User: The target is the GFA family protein from Alloalcanivorax, and the binder is an 88-residue minibinder.
Target sequence: MSTHEGGCLCGLVRYRVQGPFHQFHLCHCSRCRRFSGTAHAANLMVPASHLEWLAGEDSVSRYDLPETRFSRAFCQVCGGMVPHTRGELAIVPAGGLDRDPDMDPDDHIFWDDRAGWYEPGLGAKKYSQTPNG
Starting binder, the first parent: VKFDLSTGSARDLAERLKRFFNARKAKRLFRILRRALEEGLTEEEVLEMLRNDEEEDFSEDEIMNALMIYFMFDEHVDRHHHHHRRHQ

This is the structural model for those sequences.
Amino acid sequence: MSTHEGGCLCGLVRYRVQGPFHQFHLCHCSRCRRFSGTAHAANLMVPASHLEWLAGEDSVSRYDLPETRFSRAFCQVCGGMVPHTRGELAIVPAGGLDRDPDMDPDDHIFWDDRAGWYEPGLGAKKYSQTPNG
Amino acid sequence: VKFDLSTGSARDLAERLKRFFNARKAKRLFRILRRALEEGLTEEEVLEMLRNDEEEDFSEDEIMNALMIYFMFDEHVDRHHHHHRRHQ
């Protein structure tokens, strides 16, 4: 059983997730793109009972998009995305984890909604900038 | 207003179910989840259907994976963009 920790940008919200992660999806839908400000959400999924708040739960805000079941949680201080729950499910933003999850994404979903810059961006020039190589 | 699952979305649902379930269970889940999406059932309602299914004895892990697949489709449904009944 693996244990994964993460938090928001400012460090106020901290959480722990008991593994294994059940599913890992890269969602390109317009809602995910608008909420994140980037090409896709990176959603890890576990049972809600596997999510534990270590600090700052009181600073977690939730936005529910009207007339849908789309919702997201974030730190009210820095805006960093944090896990949200829906019923017995927890959805964990992979970019918030302290270390990479121990699985690769299962798929891209809502691929037809992808940003026009996403695929070209993957092929763009990459600068190697490591202090010690 | 019911949501009609597009052919592409139906194929995607079937393919994801095949990743997590044997053929028999995948076929049963496809019927259940497709109907649940079309009827707008909540995760709680779907959970109850899966736990009470008379044809298959789904394990708790299988129920959880099925619910996660349902979530992926359900959170992207617009329950009010279907005004087609006014347009024929």

Model: Every structure and every binding effect discussed here is computed; none has been measured.

User: Trial 1 makes two replacements in the binder, R51K on helix 3 and M72V on helix 4. How does the pair fare?

Model: It ranks about level with the parent, so the starting design stays the parent. R51 only grazes target E88, and K51 has no steady contact. M72 packs on target H25 and I109, while V72 packs on M45 instead. One nonpolar side chain replaces another, which may be why little changes.

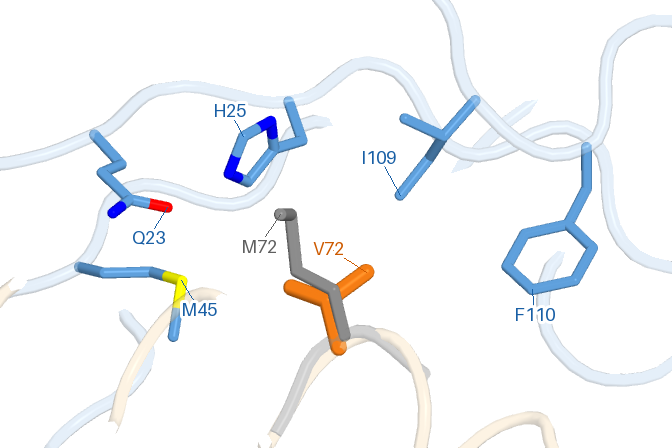
Close-up of M72V, with the old side chain in gray, the new one in orange and target residues including H25, M45 and I109 in blue. Here and below, any dashes link polar atoms that lie close in one sampled model; a bond that most other predictions lack is treated as absent in the text.

User: Trial 2 pairs F20Y on helix 1 with E43Q on helix 3. What happens?

Model: The pair is predicted to strengthen binding and becomes the new parent. F20 packs on target Q23; Y20 keeps that contact and adds a hydrogen bond to D106. E43 forms a salt bridge with target R86. Q43 gives that up, but its side chain hydrogen-bonds to R86's backbone and packs on R86 and L89. The neighboring R19 now packs on D106 as well. The new polar contacts probably help, though the trial cannot say which replacement matters more.

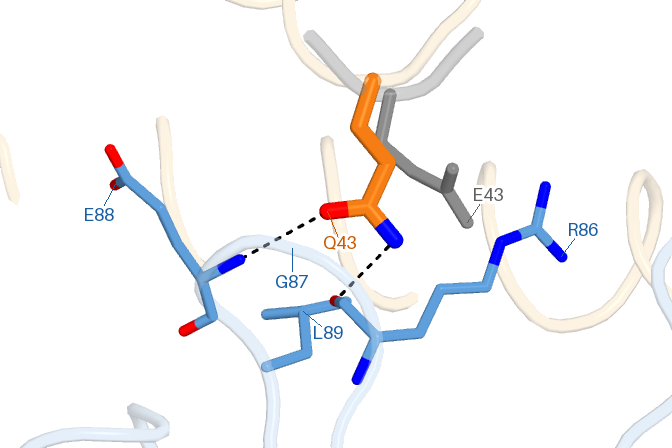
Close-up of E43Q beside target residues R86, G87, E88 and L89.

User: Trial 3 tries L47Y on helix 3 together with D74A on helix 4. Is that tolerated?

Model: No, the predicted loss is large, and the parent is unchanged. D74 packs on target R69 and forms a salt bridge with it; A74 only touches it lightly. L47 has slight contact with E88, and Y47 has none that is steady. Q43 also loses its hydrogen bond to R86's backbone. Removing a negative charge that faces an arginine is a likely contributor, but L47Y came along with it.

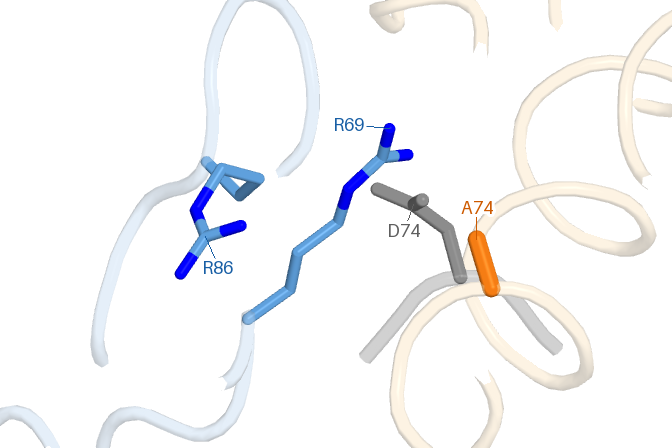
Close-up of D74A near target residues R69 and R86.

User: Trial 4 puts histidine at two positions, Y20H on helix 1 and N65H on helix 4. Does histidine serve there?

Model: The double replacement is expected to be a weaker binder, so the parent stays. H20 keeps only a faint contact with target Q23 and loses the hydrogen bond to D106. N65 hydrogen-bonds to Q23 through both its backbone and its side chain; H65 packs on H22 instead. R19 gains a salt bridge with D107, which evidently does not compensate. Lost hydrogen bonds are the plausible reason.

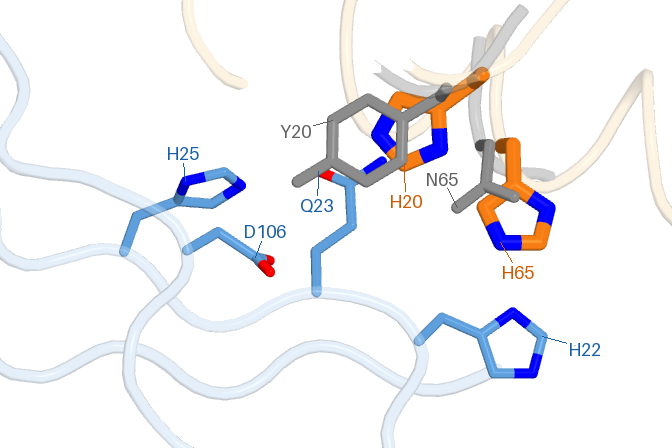
Close-up of Y20H and N65H with target residues H22, Q23, H25 and D106.

User: Trial 5 combines Y20I with H80L, the latter in a loop. Could greasier side chains do better?

Model: This pair ranks worse, and the parent is kept. I20 barely reaches target Q23 and cannot replace tyrosine's hydrogen bond to D106. R19 loses its packing and salt bridge with D106 too. L80 does pack on E67, where H80 made only slight contact. The lost polar contacts around D106 probably outweigh that.

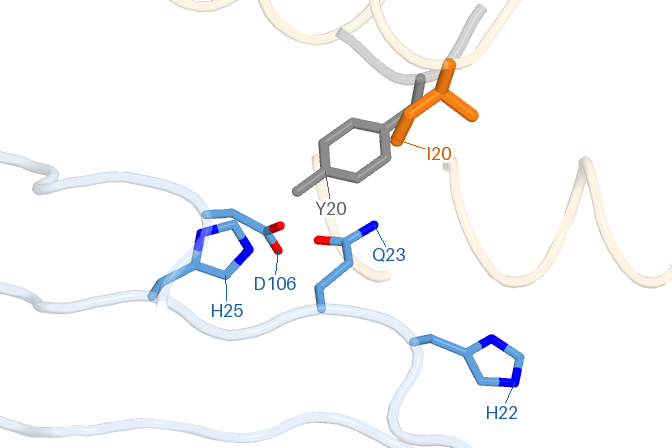
Close-up of Y20I with target residues H22, Q23, H25 and D106.

User: Trial 6 changes three residues: R19K and Y20A on helix 1, and Q43K on helix 3. What is the result?

Model: It is predicted to be severely damaging, and the parent stands. The model no longer places the binder confidently on the target, so the new side chains' contacts cannot be read. In the parent, R19 and Y20 both engage target D106, while Q43 bonds to R86's backbone. K43 would bring a positive charge towards R86, a possible source of repulsion, but the three effects cannot be separated.

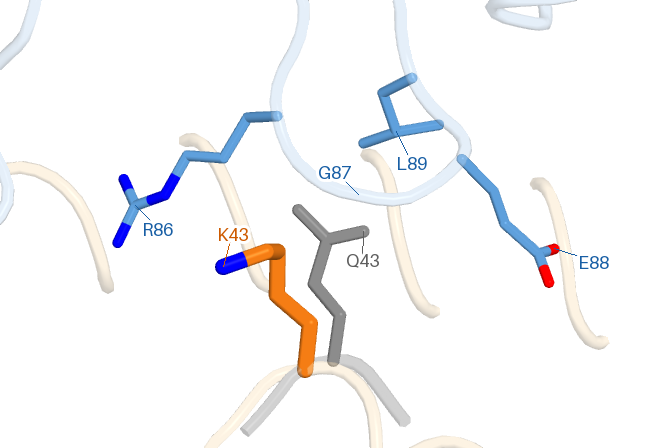
Close-up of Q43K around target residues R86, G87, E88 and L89.

User: Trial 7 returns to D74A, now with N65K, both on helix 4. Does the new partner change the picture?

Model: The pair is again expected to be a far weaker binder, so nothing is carried forward. A74 still packs on target R69 but has no salt bridge. K65 loses both hydrogen bonds to Q23 and scarcely touches it. Y70 gains a hydrogen bond to R69, without rescuing the design. The missing negative charge at 74 is common to both large losses, which makes it a reasonable suspect.

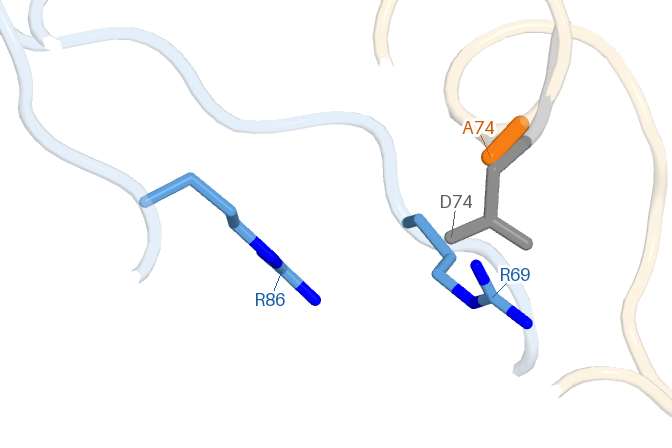
Close-up of D74A, in the trial with N65K, showing target residues R69 and R86.

User: Trial 8 has three replacements: Y20V on helix 1, G40N in a loop and N65L on helix 4. What do they do together?

Model: Together they are predicted to weaken binding, and the parent remains. V20 has no steady target contact, and R19 lets go of D106. L65 packs on target H22 but makes neither of N65's hydrogen bonds to Q23. N40 keeps its backbone hydrogen bond to R69 and adds one from its side chain. That addition does not offset the rest, perhaps because two polar positions have become purely nonpolar.

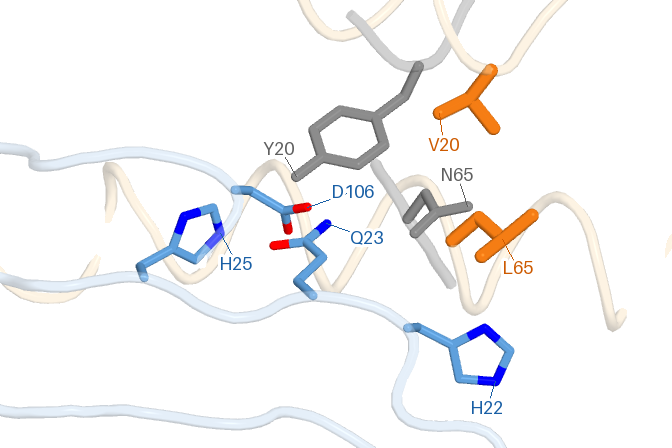
Close-up of Y20V and N65L with target residues H22, Q23, H25 and D106.

User: Trial 9 joins R19K on helix 1 to M72L on helix 4. Any effect?

Model: Almost none: the design ranks alongside the parent, which is retained. K19 still packs on target D106 and hydrogen-bonds to its backbone, though the salt bridge is gone. L72 keeps M45 and I109 and adds H25. Both replacements preserve the general character of the side chain, a likely reason they are tolerated together.

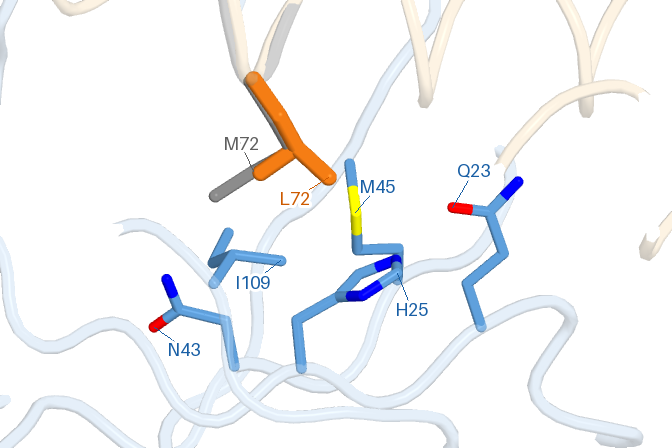
Close-up of M72L among target residues Q23, H25, N43, M45 and I109.

User: Trial 10 makes M72F and E75D, both on helix 4. Does a larger ring at 72 help?

Model: Not in this pairing, which ranks worse and leaves the parent in place. F72 packs on more of the target, adding H25 and N43 to M45 and I109. D75 keeps its backbone hydrogen bond to R31 and its packing on F70, but its salt bridge moves from R72 to R86. The contacts do not clearly explain the loss; F72's bulk or D75's shorter side chain could be involved.

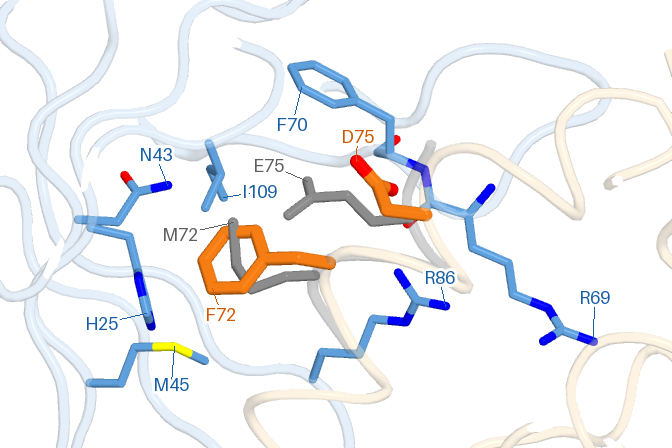
Close-up of M72F and E75D with target residues including H25, M45, F70 and R86.

User: Trial 11 combines R19K on helix 1 with F71H and M72I on helix 4. How does this trio rank?

Model: It ranks better and becomes the new parent, carrying K19, H71 and I72 forward. K19 packs on target D106 and keeps a salt bridge with it. H71 covers the same residues as F71: M45, R86, L89 and I91. I72 packs on H25 and M45 but gives up I109. These contacts do not explain the predicted gain, and it cannot be assigned to one replacement.

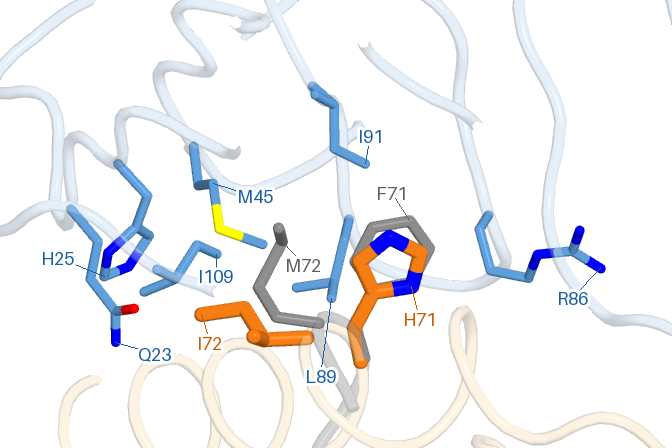
Close-up of F71H and M72I with target residues including H25, M45, R86, L89 and I91.

User: Trial 12 introduces R16N on helix 1 and M64E on helix 4. Are polar side chains accepted there?

Model: This combination is predicted to be damaging, so the trial 11 design remains the parent. R16 packs on target I109, whereas N16 makes only light contacts. M64 packs on H22, P47 and E88; E64 keeps P47 and hydrogen-bonds to H22, but leaves E88. Q43 also loses its backbone hydrogen bonds. Placing a negative charge near E88 may be unfavorable, though R16N could contribute.

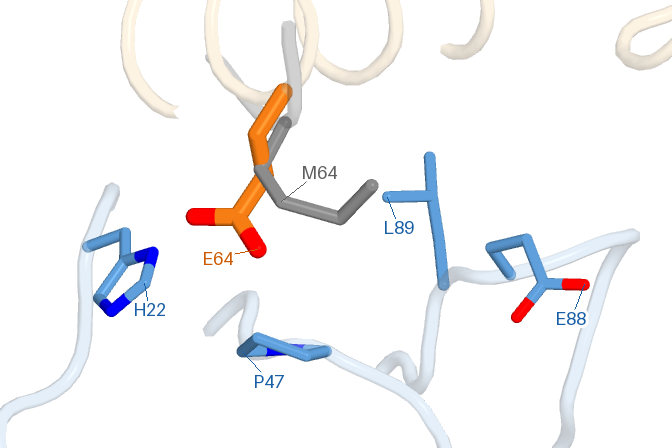
Close-up of M64E with target residues H22, P47, E88 and L89.

User: Trial 13 tries R16M on helix 1 with Y70F on helix 4. What comes of it?

Model: The pair is predicted to be advantageous and is the new parent. M16 packs on target H25, where R16 packed on I109. Position 70 touches R69 only lightly either way. A nonpolar side chain at 16 may suit this surface, but the contacts change too little to settle the cause.

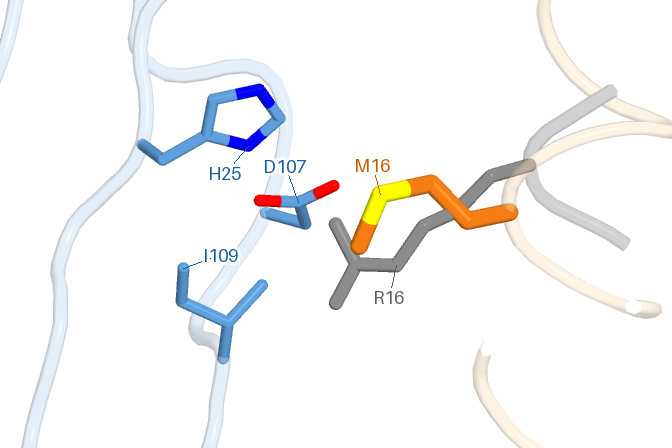
Close-up of R16M near target residues H25, D107 and I109.

User: Trial 14 pairs I72L with E75D, both on helix 4. Is this a quiet change?

Model: No, it is expected to be a weaker binder, and the parent holds. L72 packs on the same target residues as I72: H25, M45 and I109. D75 likewise keeps its contacts with R31, F70 and R72. The listed difference is elsewhere, as D78 loses its salt bridge with R31. That lost charge pairing may matter, but the cause remains uncertain.

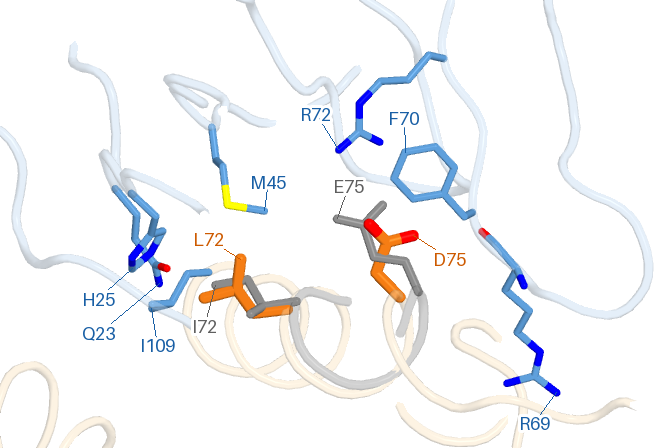
Close-up of I72L and E75D with target residues including H25, M45, F70, R72 and I109.

User: Trial 15 changes L41R in a loop, Q43M on helix 3 and D74R on helix 4. What does the added positive charge do?

Model: The trio is predicted to weaken binding, so the parent stays. R74 still packs on target R69, but now sets like charge against R69 and R86. M43 keeps L89 and loses its hydrogen bonds to the backbones of R86 and E88. The backbone hydrogen bonds from positions 40 and 41 to R69 disappear too. Charge repulsion is a likely part of the loss, not a proven sole cause.

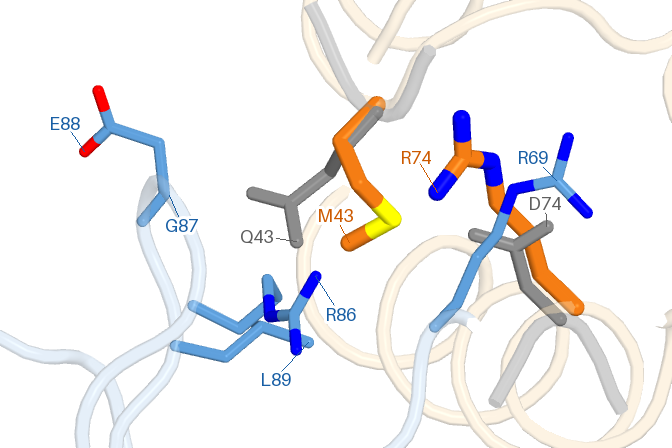
Close-up of Q43M and D74R with target residues R69, R86, G87, E88 and L89.

User: Trial 16 places isoleucine at two positions, L47I on helix 3 and M68I on helix 4. Does shape matter here?

Model: Little, by this prediction: the design ranks about equal to the parent, which is kept. I47 packs on target E88 as L47 does. I68 retains H22, Q23, M45 and L89, losing only V46. Keeping both side chains nonpolar probably explains the tolerance.

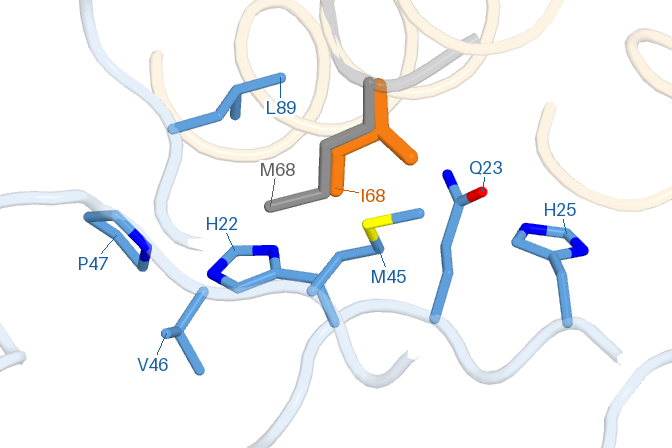
Close-up of M68I with target residues including H22, Q23, M45, V46 and L89.

User: Which design stands at the end, and how does it compare with the start?

Model: The trial 13 design is the overall best, and it is predicted to bind far better than the start. It carries R16M, R19K, F20Y, E43Q, Y70F, F71H and M72I.
Final binder: VKFDLSTGSARDLAEMLKKYFNARKAKRLFRILRRALEEGLTQEEVLEMLRNDEEEDFSEDEIMNALMIFHIFDEHVDRHHHHHRRHQ

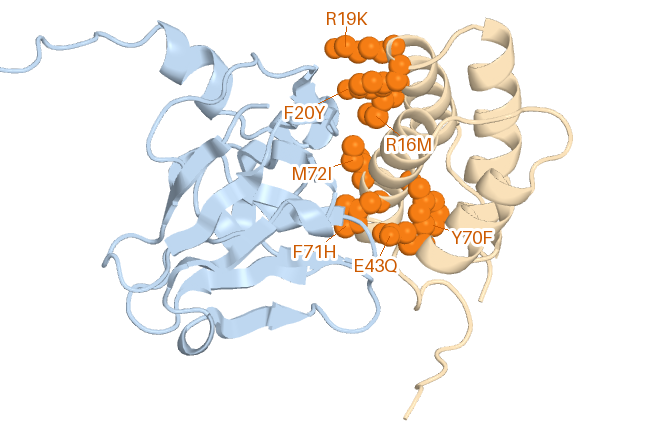
The whole final complex, with the target in pale blue, the binder in pale orange and the side chains that differ from the start as orange spheres.

User: What, then, does this target want from a binder?

Model: The predictions favor a nonpolar center on helix 4 with polar and charged contacts around it. M68 and I72 pack on the target's H22, H25 and M45 region, joined by M64 and L67. Position 68 accepts isoleucine, and 72 accepts several nonpolar side chains, though phenylalanine appears only in a losing pair. H71 shows that a polar aromatic can cover M45, R86, L89 and I91.

Around that center, keep D74 opposite target R69: alanine and arginine there appear only in losing designs. Keep E75 near R31, F70 and R72, since E75D ranks worse in both pairings, though never tested alone. N65 suits Q23 through hydrogen bonds; histidine, lysine and leucine there all accompany losses. Tyrosine is the favored choice at 20, reaching Q23 and D106, and a positive side chain at 19 suits D106. At 43, glutamine's bonds to the target's backbone look preferable to lysine or methionine. Methionine at 16 is promising, but its gain is shared with Y70F.

Avoid adding positive charge near R69 and R86, or trading the hydrogen-bonding side chains at 20 and 65 for purely nonpolar ones. Most replacements were tried in company, so these are predicted preferences, not isolated effects.